# Fitting an antibody to DNA polymerase III subunit beta

The target is a bacterial protein annotated as DNA polymerase III subunit beta, possibly a single domain of it. The site spans helices, strands and loops, mixing greasy phenylalanines and leucines with acidic side chains.

Target sequence: MRAEIATRRDEIAELCRRHGVARLEIFGSAARGTDFDPATSDADFLVEFDPSREHMTFKELFAFENALAAALGREVDVLSDLPKNKYLLASINECREIVYEA

The binder is an antibody Fv, the variable domains of a heavy chain (HC) and a light chain (LC).

Starting design: VH: QVQLVQSGAEVKKPGSSVKVSCKASGYTFSKGHISWVRQAPGQGLEWMGRIKVKLGWANYAQKFQGRVTITADKSTSTAYMELSSLRSEDTAVYYCARRKRNHEPKGALAYWGQGTTVTVSS VL: QSVLTQPPSASGTPGQRVTISCSGSSSNNGLDYVNWYQQLPGTAPKLLIYDDSKRPRGVPDRFSGSKSGTSASLAISGLQSEDEADYYCAAPVDYRYRTVFGGGIKLTVL

Folding the sequences together gives this model.
């Protein structure tokens, strides 16, 4: 995990609590740390919301995505489910890392 | 400046497939999304799907699930839409479109290709 | 299944203010992030309004968007002959940016 992300775990944890996030994972270049450009790379996240919620709206997802982008000072892409393609899923799973868990 | 240039018009027989290309320039292609929208003659706009180029991950409208494949080639900055099992009602203009990478409006398609006419007739 | 309904046509005269409507739901929470597109005859659509009411650069301020509940509106003030076009509302269906378009409305400038 890139230090630009790791040093903000406490701020990310507060955002996650405020937005009802149960689990947040980072993947892609920001998780690998080796092919990440600090000036231009976006950060990719997988989100699980509190299971006690009836359902998540995409307005709530966009609000969380915007808050996370503001906190990190960069573009983020927040996914709430995974692709069904086995090869793409394997690529994502190769470098997943927990950032927050309730 | 962002530019999307599509392949030329095509005439196809029912039951065949068509593959339309969309060459992008003026931005980092690998960080963008490309959406595909079609318009039958005298009809409205119909969203078909999009690809998240960085991941190679496409999502499709339910209507096209199983018949459409959207892909991208990062080395040529080109997206593709392939529609199979063509029928006469697939006769349409096919557009590629994208959002701005930074400050992109949610769902908003800011840049459009010129369109590709596909005619399906026997 | 998400549906956005637009009347099939509208008309106005130069200098008038016209309002073009769009109603329905795109998601399980109703209607949010409405975008508006103008399509001149024989051309690709052009983004006029995004995020309910925001204008991209180069779009005149005589175009305005608003939303209330499950209804959205595009207002055009100071109507001009070049505003004769088809107008589409659109909104996201889910958080993967799947989109639904309204059926479109043909605006005639008399």
């Amino acid at each position: 995990m890139r230090a630009e992300i790791a040093t903000r775990r406490d701020e990310i944890a507060e955002l996650c609590r405020r937005h009802g996030v149960a689990r947040l994972e980072i993947f892609g270049s920001a998780a690998r740390g080796t092919d990440f450009d600090p000036a231009t790379s976006d950060a990719d996240f997988l989100v699980e919301f509190d299971p006690s919620r009836e359902h998540m709206t995409f307005k709530e997802l966009f609000a969380f995505e915007n808050a996370l982008a503001a906190a990190l000072g960069r573009e983020v892409d927040v996914l709430s489910d995974l692709p069904k393609n086995k090869y793409l899923l394997a690529s994502i799973n190769e470098c997943r890392e927990i950032v927050y868990e309730a | 400046q962002v530019q999307l240039v599509q392949s030329g018009a095509e005439v196809k027989k029912p039951g065949s497939s068509v593959k339309v290309s969309c060459k992008a320039s003026g931005y980092t292609f690998s960080k963008g999304h490309i959406s595909w929208v079609r318009q039958a003659p005298g009809q409205g706009l119909e969203w078909m799907g999009r690809i998240k180029v960085k991941l190679g991950w496409a999502n499709y409208a339910q209507k096209f699930q199983g018949r459409v494949t959207i892909t991208a080639d990062k080395s040529t900055s080109t997206a593709y839409m392939e529609l199979s099992s063509l029928r006469s009602e697939d006769t349409a203009v096919y557009y590629c479109a994208r959002r701005k990478r930074n400050h992109e409006p949610k769902g908003a398609l800011a840049y459009w290709g010129q369109g590709t006419t596909v005619t399906v007739s026997s | 299944q998400s549906v956005l309904t637009q009347p099939p046509s509208a008309s106005g005269t130069p200098g008038q203010r016209v309002t073009i409507s769009c109603s329905g739901s795109s998601s399980n929470n109703g209607l949010d992030y409405v975008n508006w597109y103008q399509q001149l005859p024989g051309t690709a659509p052009k983004l006029l309004i995004y995020d309910d009411s925001k204008r991209p650069r180069g779009v005149p301020d005589r175009f305005s968007g608003s939303k209330s509940g499950t209804s959205a509106s595009l207002a055009i003030s100071g109507l001009q002959s070049e505003d004769e076009a088809d107008y589409y509302c659109a909104a996201p269906v889910d958080y993967r940016y799947r989109t639904v378009f309204g059926g479109g409305i043909k605006l005639t400038v008399l």

Binder residues carry an HC or LC label, while unlabelled residues belong to the target. Numbering is sequential along each chain. Every structure and effect described here is a computational prediction, not a measurement. Each trial is compared with the parent sequence, the best design so far, which changes only when a replacement is said to be kept.

## The rim and the hydrophobic patches

The first trial changes HC lysine 31 to serine. The lysine, in CDR-H1, hydrogen bonds to the backbone of Thr40. Predicted binding stays about the same. Serine makes the same bond, suggesting that it needs no long, charged side chain.

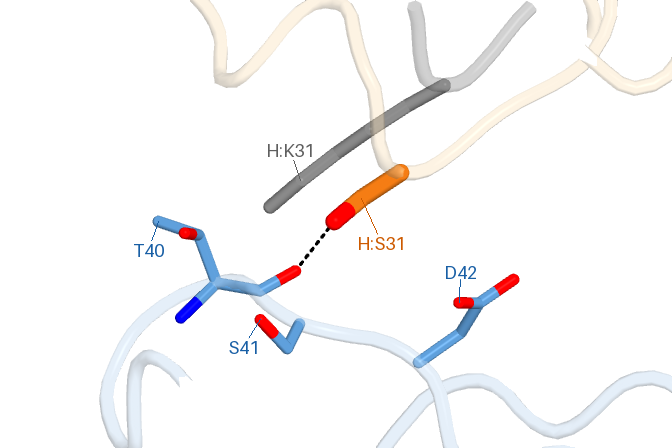
HC lysine 31 (gray) to serine (orange), with target residues Thr40, Ser41 and Asp42 in blue. Each close-up shows one of several predicted models, with close polar atoms joined by dashes; the text goes by what most predictions agree on, which may be fewer bonds.

In CDR-L1, LC asparagine 29 to leucine replaces a residue that rests against Thr57 and hydrogen bonds to it. The variant is expected to bind about as well as the parent sequence. Leucine finds no steady partner, the binder shifts, and the salt bridge from LC Asp32 to Lys59 breaks. LC Leu31 now meets His55 and Thr57, which may compensate.

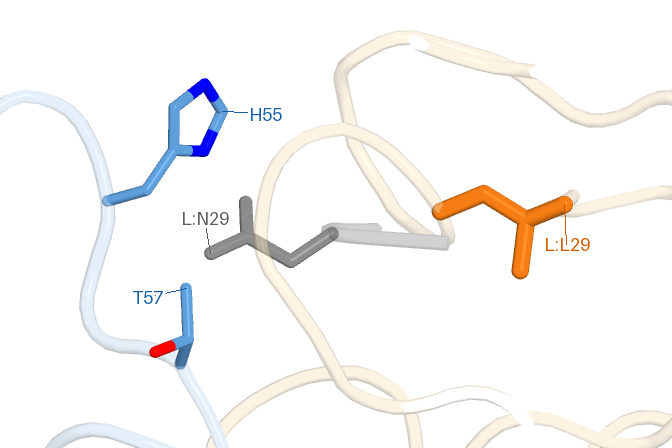
LC asparagine 29 to leucine, near His55 and Thr57.

Next comes LC tyrosine 95 to isoleucine, in CDR-L3, where the ring lies against Met56, Phe58, Leu61 and Ser80. No real change in binding is expected. Isoleucine keeps only Ser80, so the ring's other contacts may add little in this setting.

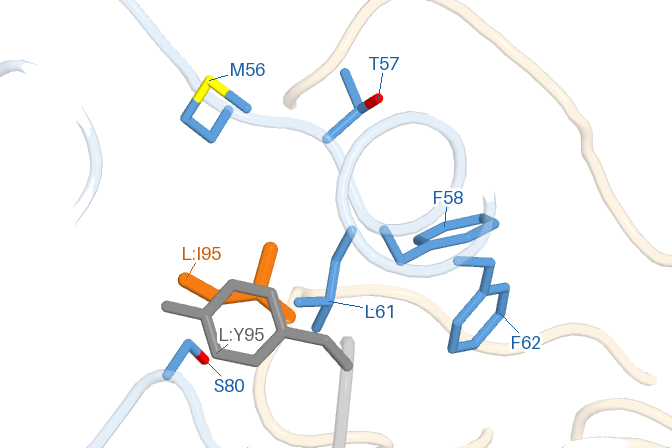
LC tyrosine 95 to isoleucine, among Met56, Phe58, Leu61 and Ser80.

HC asparagine 102 to glycine removes a CDR-H3 side chain that only grazes Glu75. Modelled binding holds level. Glycine is just as peripheral, and a new salt bridge from HC Lys106 to Glu65 brings no evident benefit.

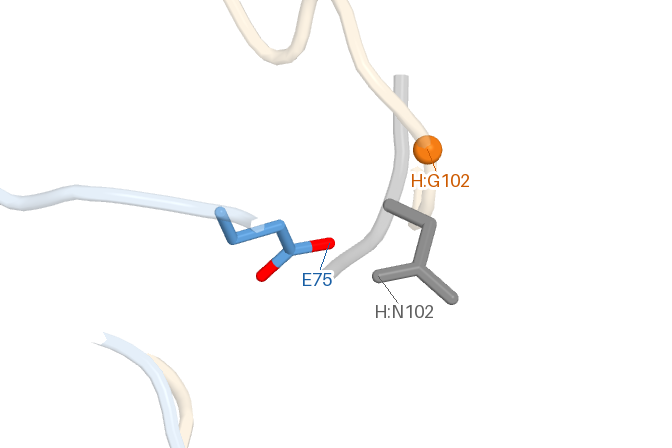
HC asparagine 102 to glycine, beside Glu75.

HC tryptophan 57 to glutamate swaps out a CDR-H2 ring that covers Leu79, Leu82, Pro83 and Leu88. This is expected to be a far weaker binder, and it cannot be placed reliably on the target. A smaller, charged side chain is probably a poor cover for so greasy a patch.

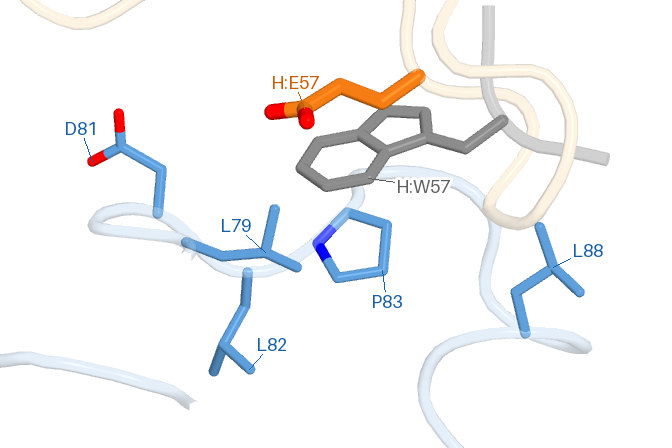
HC tryptophan 57 to glutamate, with Leu79, Leu82, Pro83 and Leu88.

## The acidic residues and their neighbours

One trial combines HC lysine 54 to tyrosine, HC arginine 101 to serine, LC serine 26 to leucine and LC tyrosine 97 to leucine. HC Lys54 forms salt bridges with Asp42 and Asp44, while LC Tyr97 touches Phe62 and hydrogen bonds to Glu65. The other two have no consistent partners.

Much weaker binding is expected, and the binder's position is uncertain. Losing polar partners for three acidic residues is a plausible cause, though no single replacement can be blamed.

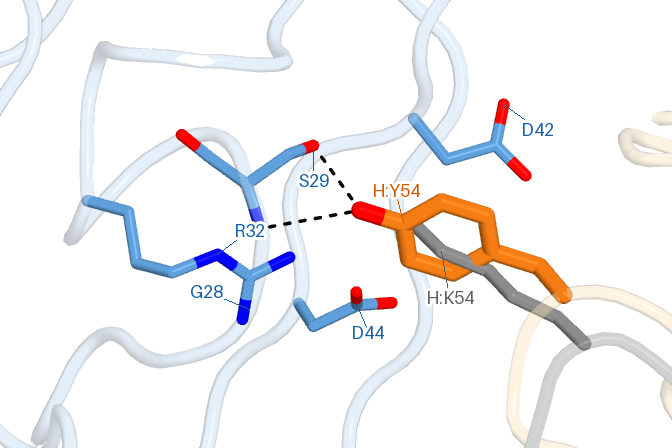
HC lysine 54 to tyrosine, near Ser29, Asp42 and Asp44.

LC arginine 96 to lysine changes the shape of a positive CDR-L3 side chain that pairs with Asp81. The result is expected to be a stronger binder, and it is kept. Lysine pairs instead with Glu65 and Asp77 and hydrogen bonds to the backbone of Val78, while HC His103 gains a hydrogen bond to Asp42. Lysine's compact tip may fit among these groups more easily than arginine's broad one.

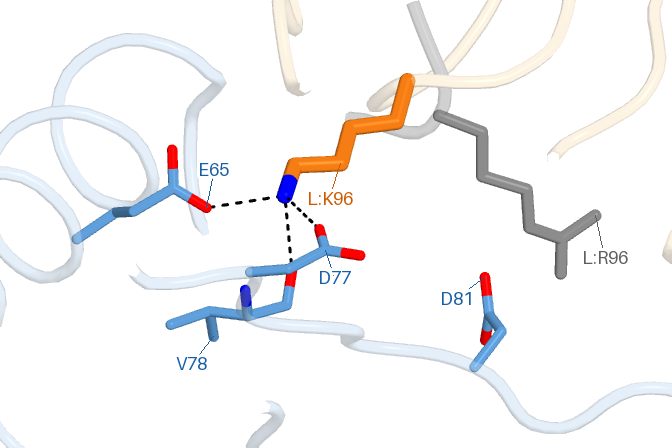
LC arginine 96 to lysine, with Glu65, Asp77, Val78 and Asp81.

The next trial makes four replacements: HC lysine 31 to arginine, HC leucine 55 to asparagine, HC tryptophan 57 to tyrosine and HC histidine 103 to isoleucine. In the parent sequence, these contact the Thr40 backbone, Ile92, the Leu79 patch, and Asp42 and Asp77, respectively.

A far weaker binder is expected, with no trustworthy arrangement to inspect. Putting a polar group against a greasy surface, and a greasy one against acids, could both contribute.

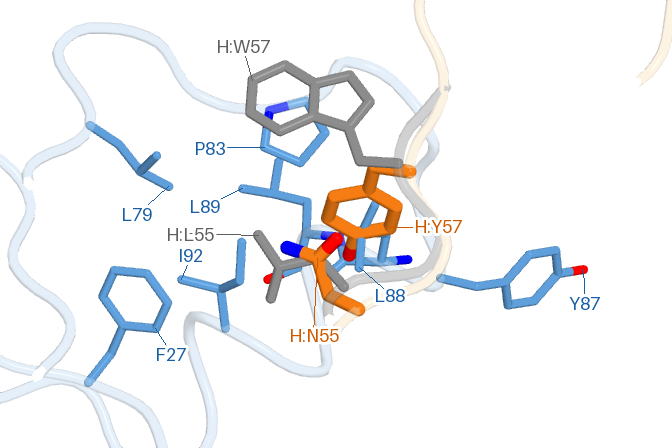
HC tryptophan 57 to tyrosine and HC leucine 55 to asparagine, laid onto the earlier design's pose near Phe27, Leu79, Leu88 and Ile92.

## The surfaces around Phe58 and Leu79

LC proline 92 to phenylalanine alters a CDR-L3 residue that sits against Phe58. Binding is predicted to weaken. The new ring reaches both Phe58 and Phe62, but the binder moves: HC His103 loses its hydrogen bond to Asp42 and its contact with Asp77, and HC Pro105 leaves Phe62. The added bulk seems to cost more elsewhere than it gains locally.

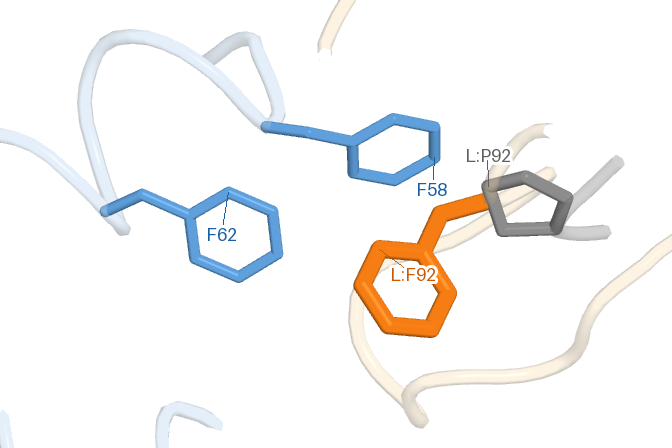
LC proline 92 to phenylalanine, beside Phe58 and Phe62.

HC tryptophan 57 to tyrosine is now tried alone, at the ring covering Leu79, Leu82, Pro83 and Leu88. The variant is expected to be a much weaker binder. Tyrosine holds only Leu79 and Pro83, and in the shifted complex HC His103 loses the same links to Asp42 and Asp77. In this setting, the smaller ring apparently covers too little of the patch.

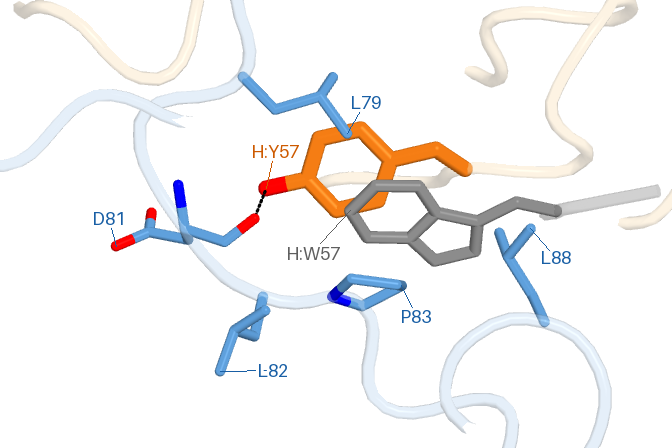
HC tryptophan 57 to tyrosine, with Leu79, Leu82, Pro83 and Leu88.

The following trial joins HC tryptophan 57 to tyrosine with HC glycine 107 to aspartate, LC leucine 31 to valine and LC tyrosine 97 to arginine. In the parent sequence, HC Gly107 and LC Leu31 have no lasting contacts, and LC Tyr97 only brushes Leu79, Ser80 and Asp81. Together they are expected to make a stronger binder, and all four are kept.

The binder settles differently. LC Arg97 lies along Phe58 and Leu61, forms a salt bridge with Glu65 and hydrogen bonds to the Val78 backbone, while LC Lys96 pairs with Asp81. HC Tyr57 reaches Leu88 as well as Leu79 and Pro83, and the other two new residues have no steady partners. Because tyrosine alone fares poorly, the gain depends on its companions. The arginine is the likeliest contributor, but no trial isolates it.

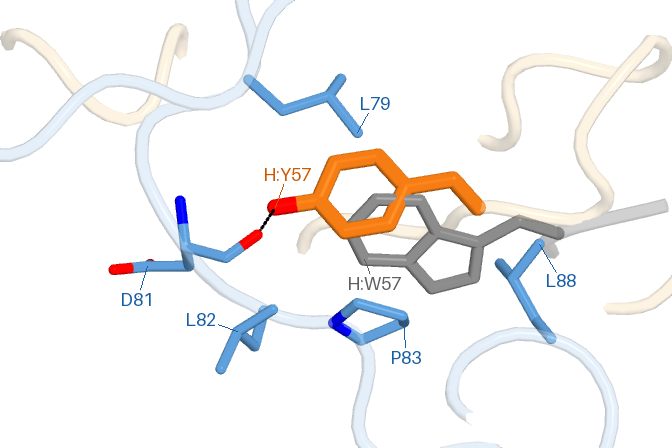
HC tryptophan 57 to tyrosine, near Leu79, Asp81, Pro83 and Leu88.

HC leucine 55 to proline changes a CDR-H2 residue that now rests on Phe27 and Leu79. The expectation is a weaker binder. Proline touches Leu88 instead, and neighbouring HC Lys54 loses its salt bridge to Asp44. Proline probably lacks leucine's reach and may also distort the loop.

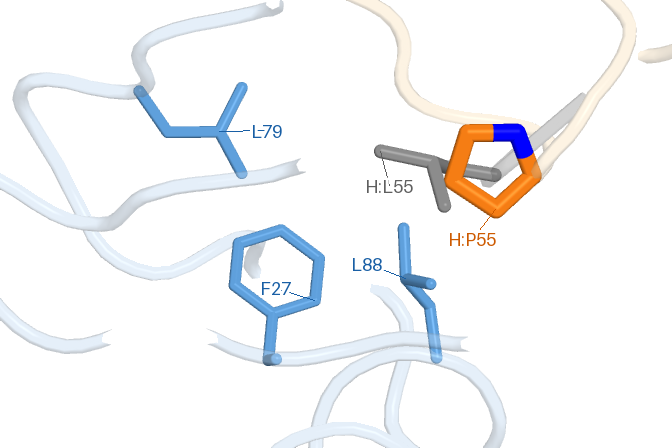
HC leucine 55 to proline, with Phe27, Leu79 and Leu88.

## CDR-L3, from Met56 to Asp81

LC lysine 96 to serine shortens the side chain that lies against Asp81 and pairs with its charge. This variant is expected to bind more weakly. Serine still hydrogen bonds to Asp81, but a neutral hydroxyl seems an incomplete substitute for a salt bridge.

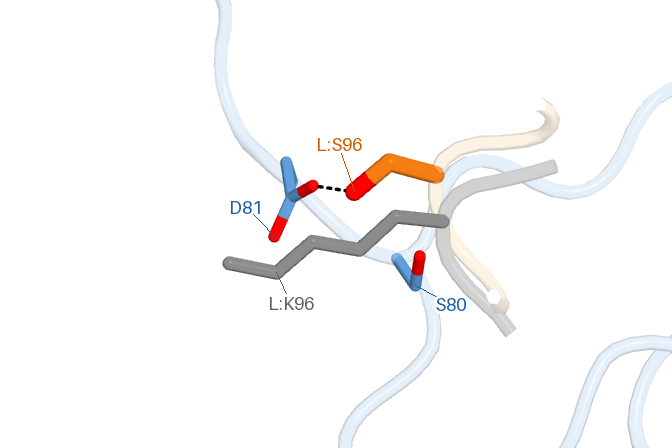
LC lysine 96 to serine, beside Ser80 and Asp81.

LC tyrosine 95 to isoleucine returns in the current parent sequence, where tyrosine touches Met56 and Ser80 and its backbone hydrogen bonds to Ser80. This time a stronger binder is expected, and the replacement is kept.

Isoleucine retains those interactions and adds Phe49, Thr57 and Leu61. LC Val93 gains a backbone-to-backbone hydrogen bond with Phe58, and HC Tyr57 bonds to Asp81. The same replacement was neutral earlier, so the intervening changes probably position the loop where a compact, branched side chain can nestle in.

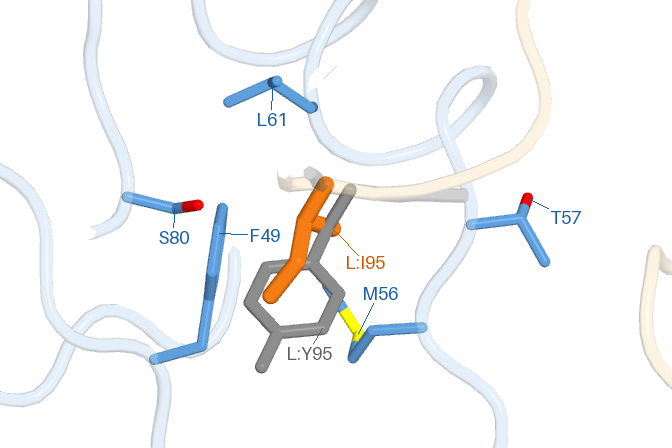
LC tyrosine 95 to isoleucine, among Phe49, Met56, Thr57, Leu61 and Ser80.

Another trial combines LC serine 27 to glycine, LC aspartate 32 to glutamate, LC aspartate 94 to tyrosine and LC isoleucine 95 to phenylalanine. The serine has no stable contact, LC Asp32 skims Lys59, LC Asp94 skims Thr57 and Phe58, and the isoleucine sits among Phe49, Met56 and Leu61.

Predicted binding falls sharply, and no dependable complex emerges. Adjacent new rings might crowd the loop, but there are no contacts to confirm this.

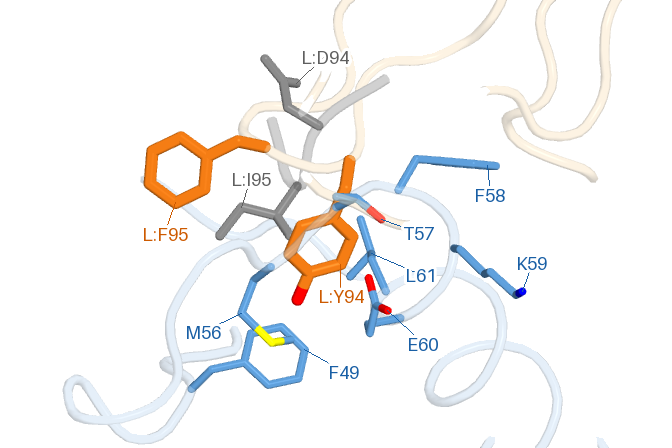
LC isoleucine 95 to phenylalanine and LC aspartate 94 to tyrosine, laid onto the earlier design's pose near Phe49, Met56, Phe58 and Leu61.

LC lysine 96 to glycine removes the side chain paired with Asp81 altogether. It is expected to give a far weaker binder. Glycine merely grazes Phe58, and although LC Arg97 picks up Asp81, LC Tyr33 loses Lys59 and Phe62 and HC Lys52 no longer rests on Asp77. Serine and glycine both lack the charge, and glycine's flexibility may explain its larger cost.

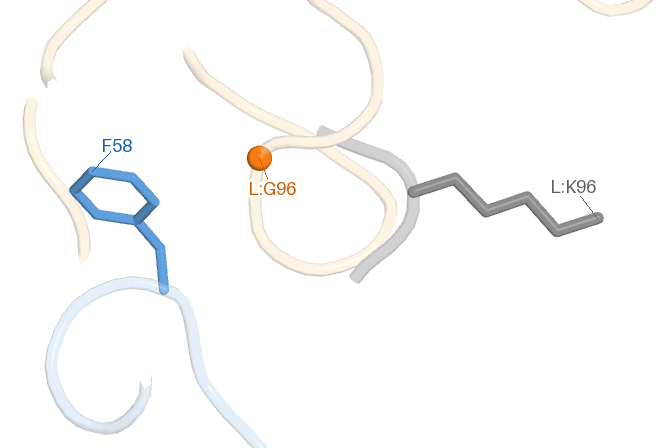
LC lysine 96 to glycine near Phe58, with the old binder laid onto the new pose.

## Around Phe62 and Pro83

HC lysine 31 to arginine, HC tyrosine 57 to asparagine, HC proline 105 to methionine and HC lysine 106 to arginine are made together. HC Lys31 has no steady partner by now, HC Tyr57 covers Leu79, Pro83 and Leu88 and bonds to Asp81, and the two CDR-H3 residues lean on Phe62. The combination is expected to be a much weaker binder.

In the shifted complex, HC Asn57 keeps only Pro83 and HC Met105 loses hold of the target. HC Arg31 bonds to Ser41, and HC Arg106 stays on Phe62 while bonding to Asn66. The new polar contacts apparently cannot repay the lost hydrophobic cover and a broken salt bridge from HC Lys54 to Asp42.

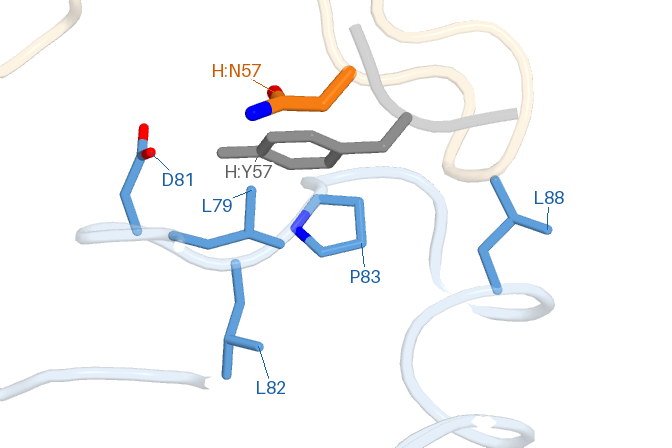
HC tyrosine 57 to asparagine, with Leu79, Asp81, Pro83 and Leu88.

LC tyrosine 33 to serine replaces a CDR-L1 ring that spans Phe58, Lys59 and Phe62. Weaker binding is expected. Serine scarcely reaches Phe58, and HC contacts with Asp42, Asp77 and Leu88 also slip. The ring probably both covers this helix and steadies the binder's orientation.

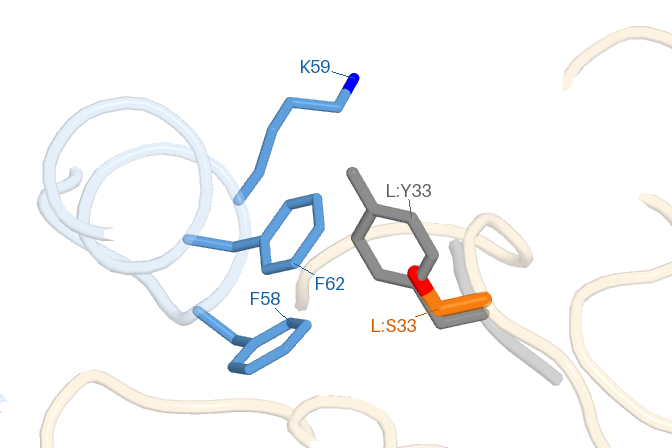
LC tyrosine 33 to serine, beside Phe58, Lys59 and Phe62.

## The whole interface

The best design carries HC tryptophan 57 to tyrosine, HC glycine 107 to aspartate, LC leucine 31 to valine, LC tyrosine 95 to isoleucine, LC arginine 96 to lysine and LC tyrosine 97 to arginine. It is expected to be a far stronger binder than the starting design, and its interface is predicted with confidence.

Final design: VH: QVQLVQSGAEVKKPGSSVKVSCKASGYTFSKGHISWVRQAPGQGLEWMGRIKVKLGYANYAQKFQGRVTITADKSTSTAYMELSSLRSEDTAVYYCARRKRNHEPKDALAYWGQGTTVTVSS VL: QSVLTQPPSASGTPGQRVTISCSGSSSNNGVDYVNWYQQLPGTAPKLLIYDDSKRPRGVPDRFSGSKSGTSASLAISGLQSEDEADYYCAAPVDIKRRTVFGGGIKLTVL

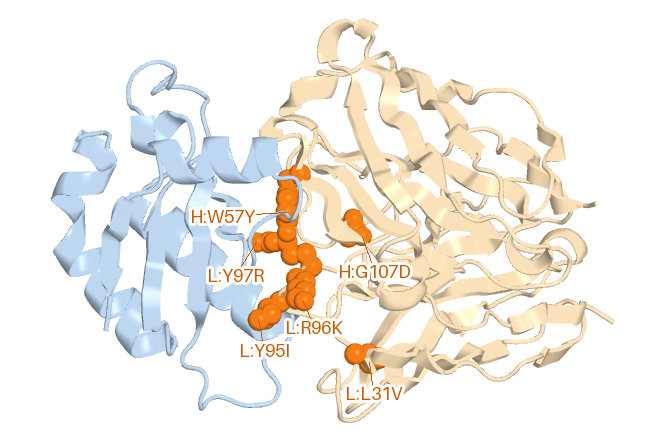
The final complex, with the target pale blue, the binder pale orange and side chains that differ from the start as orange spheres.

## What this target wants

The predictions favor hydrophobic cover interleaved with positive charge. In CDR-L3, that means a branched LC Ile95 against Phe49, Met56 and Leu61, with LC Lys96 at Asp81 and LC Arg97 at Glu65. In CDR-H2, HC Lys52 pairs with Asp77, HC Lys54 pairs with Asp42 and Asp44, and a greasy HC Leu55 meets Phe27.

They also favor aromatic rings at LC 33, over Phe58 and Phe62, and at HC 57, over Leu79, Pro83 and Leu88. Tyrosine serves at HC 57 only alongside the replacements that arrived with it; before those, tryptophan is preferred.

The predictions argue against small polar or acidic residues in place of these rings, against removing the charge at LC 96, and against phenylalanine at LC 92 or proline at HC 55. Single replacements on the rim, at HC 31, HC 102 and LC 29, make little predicted difference.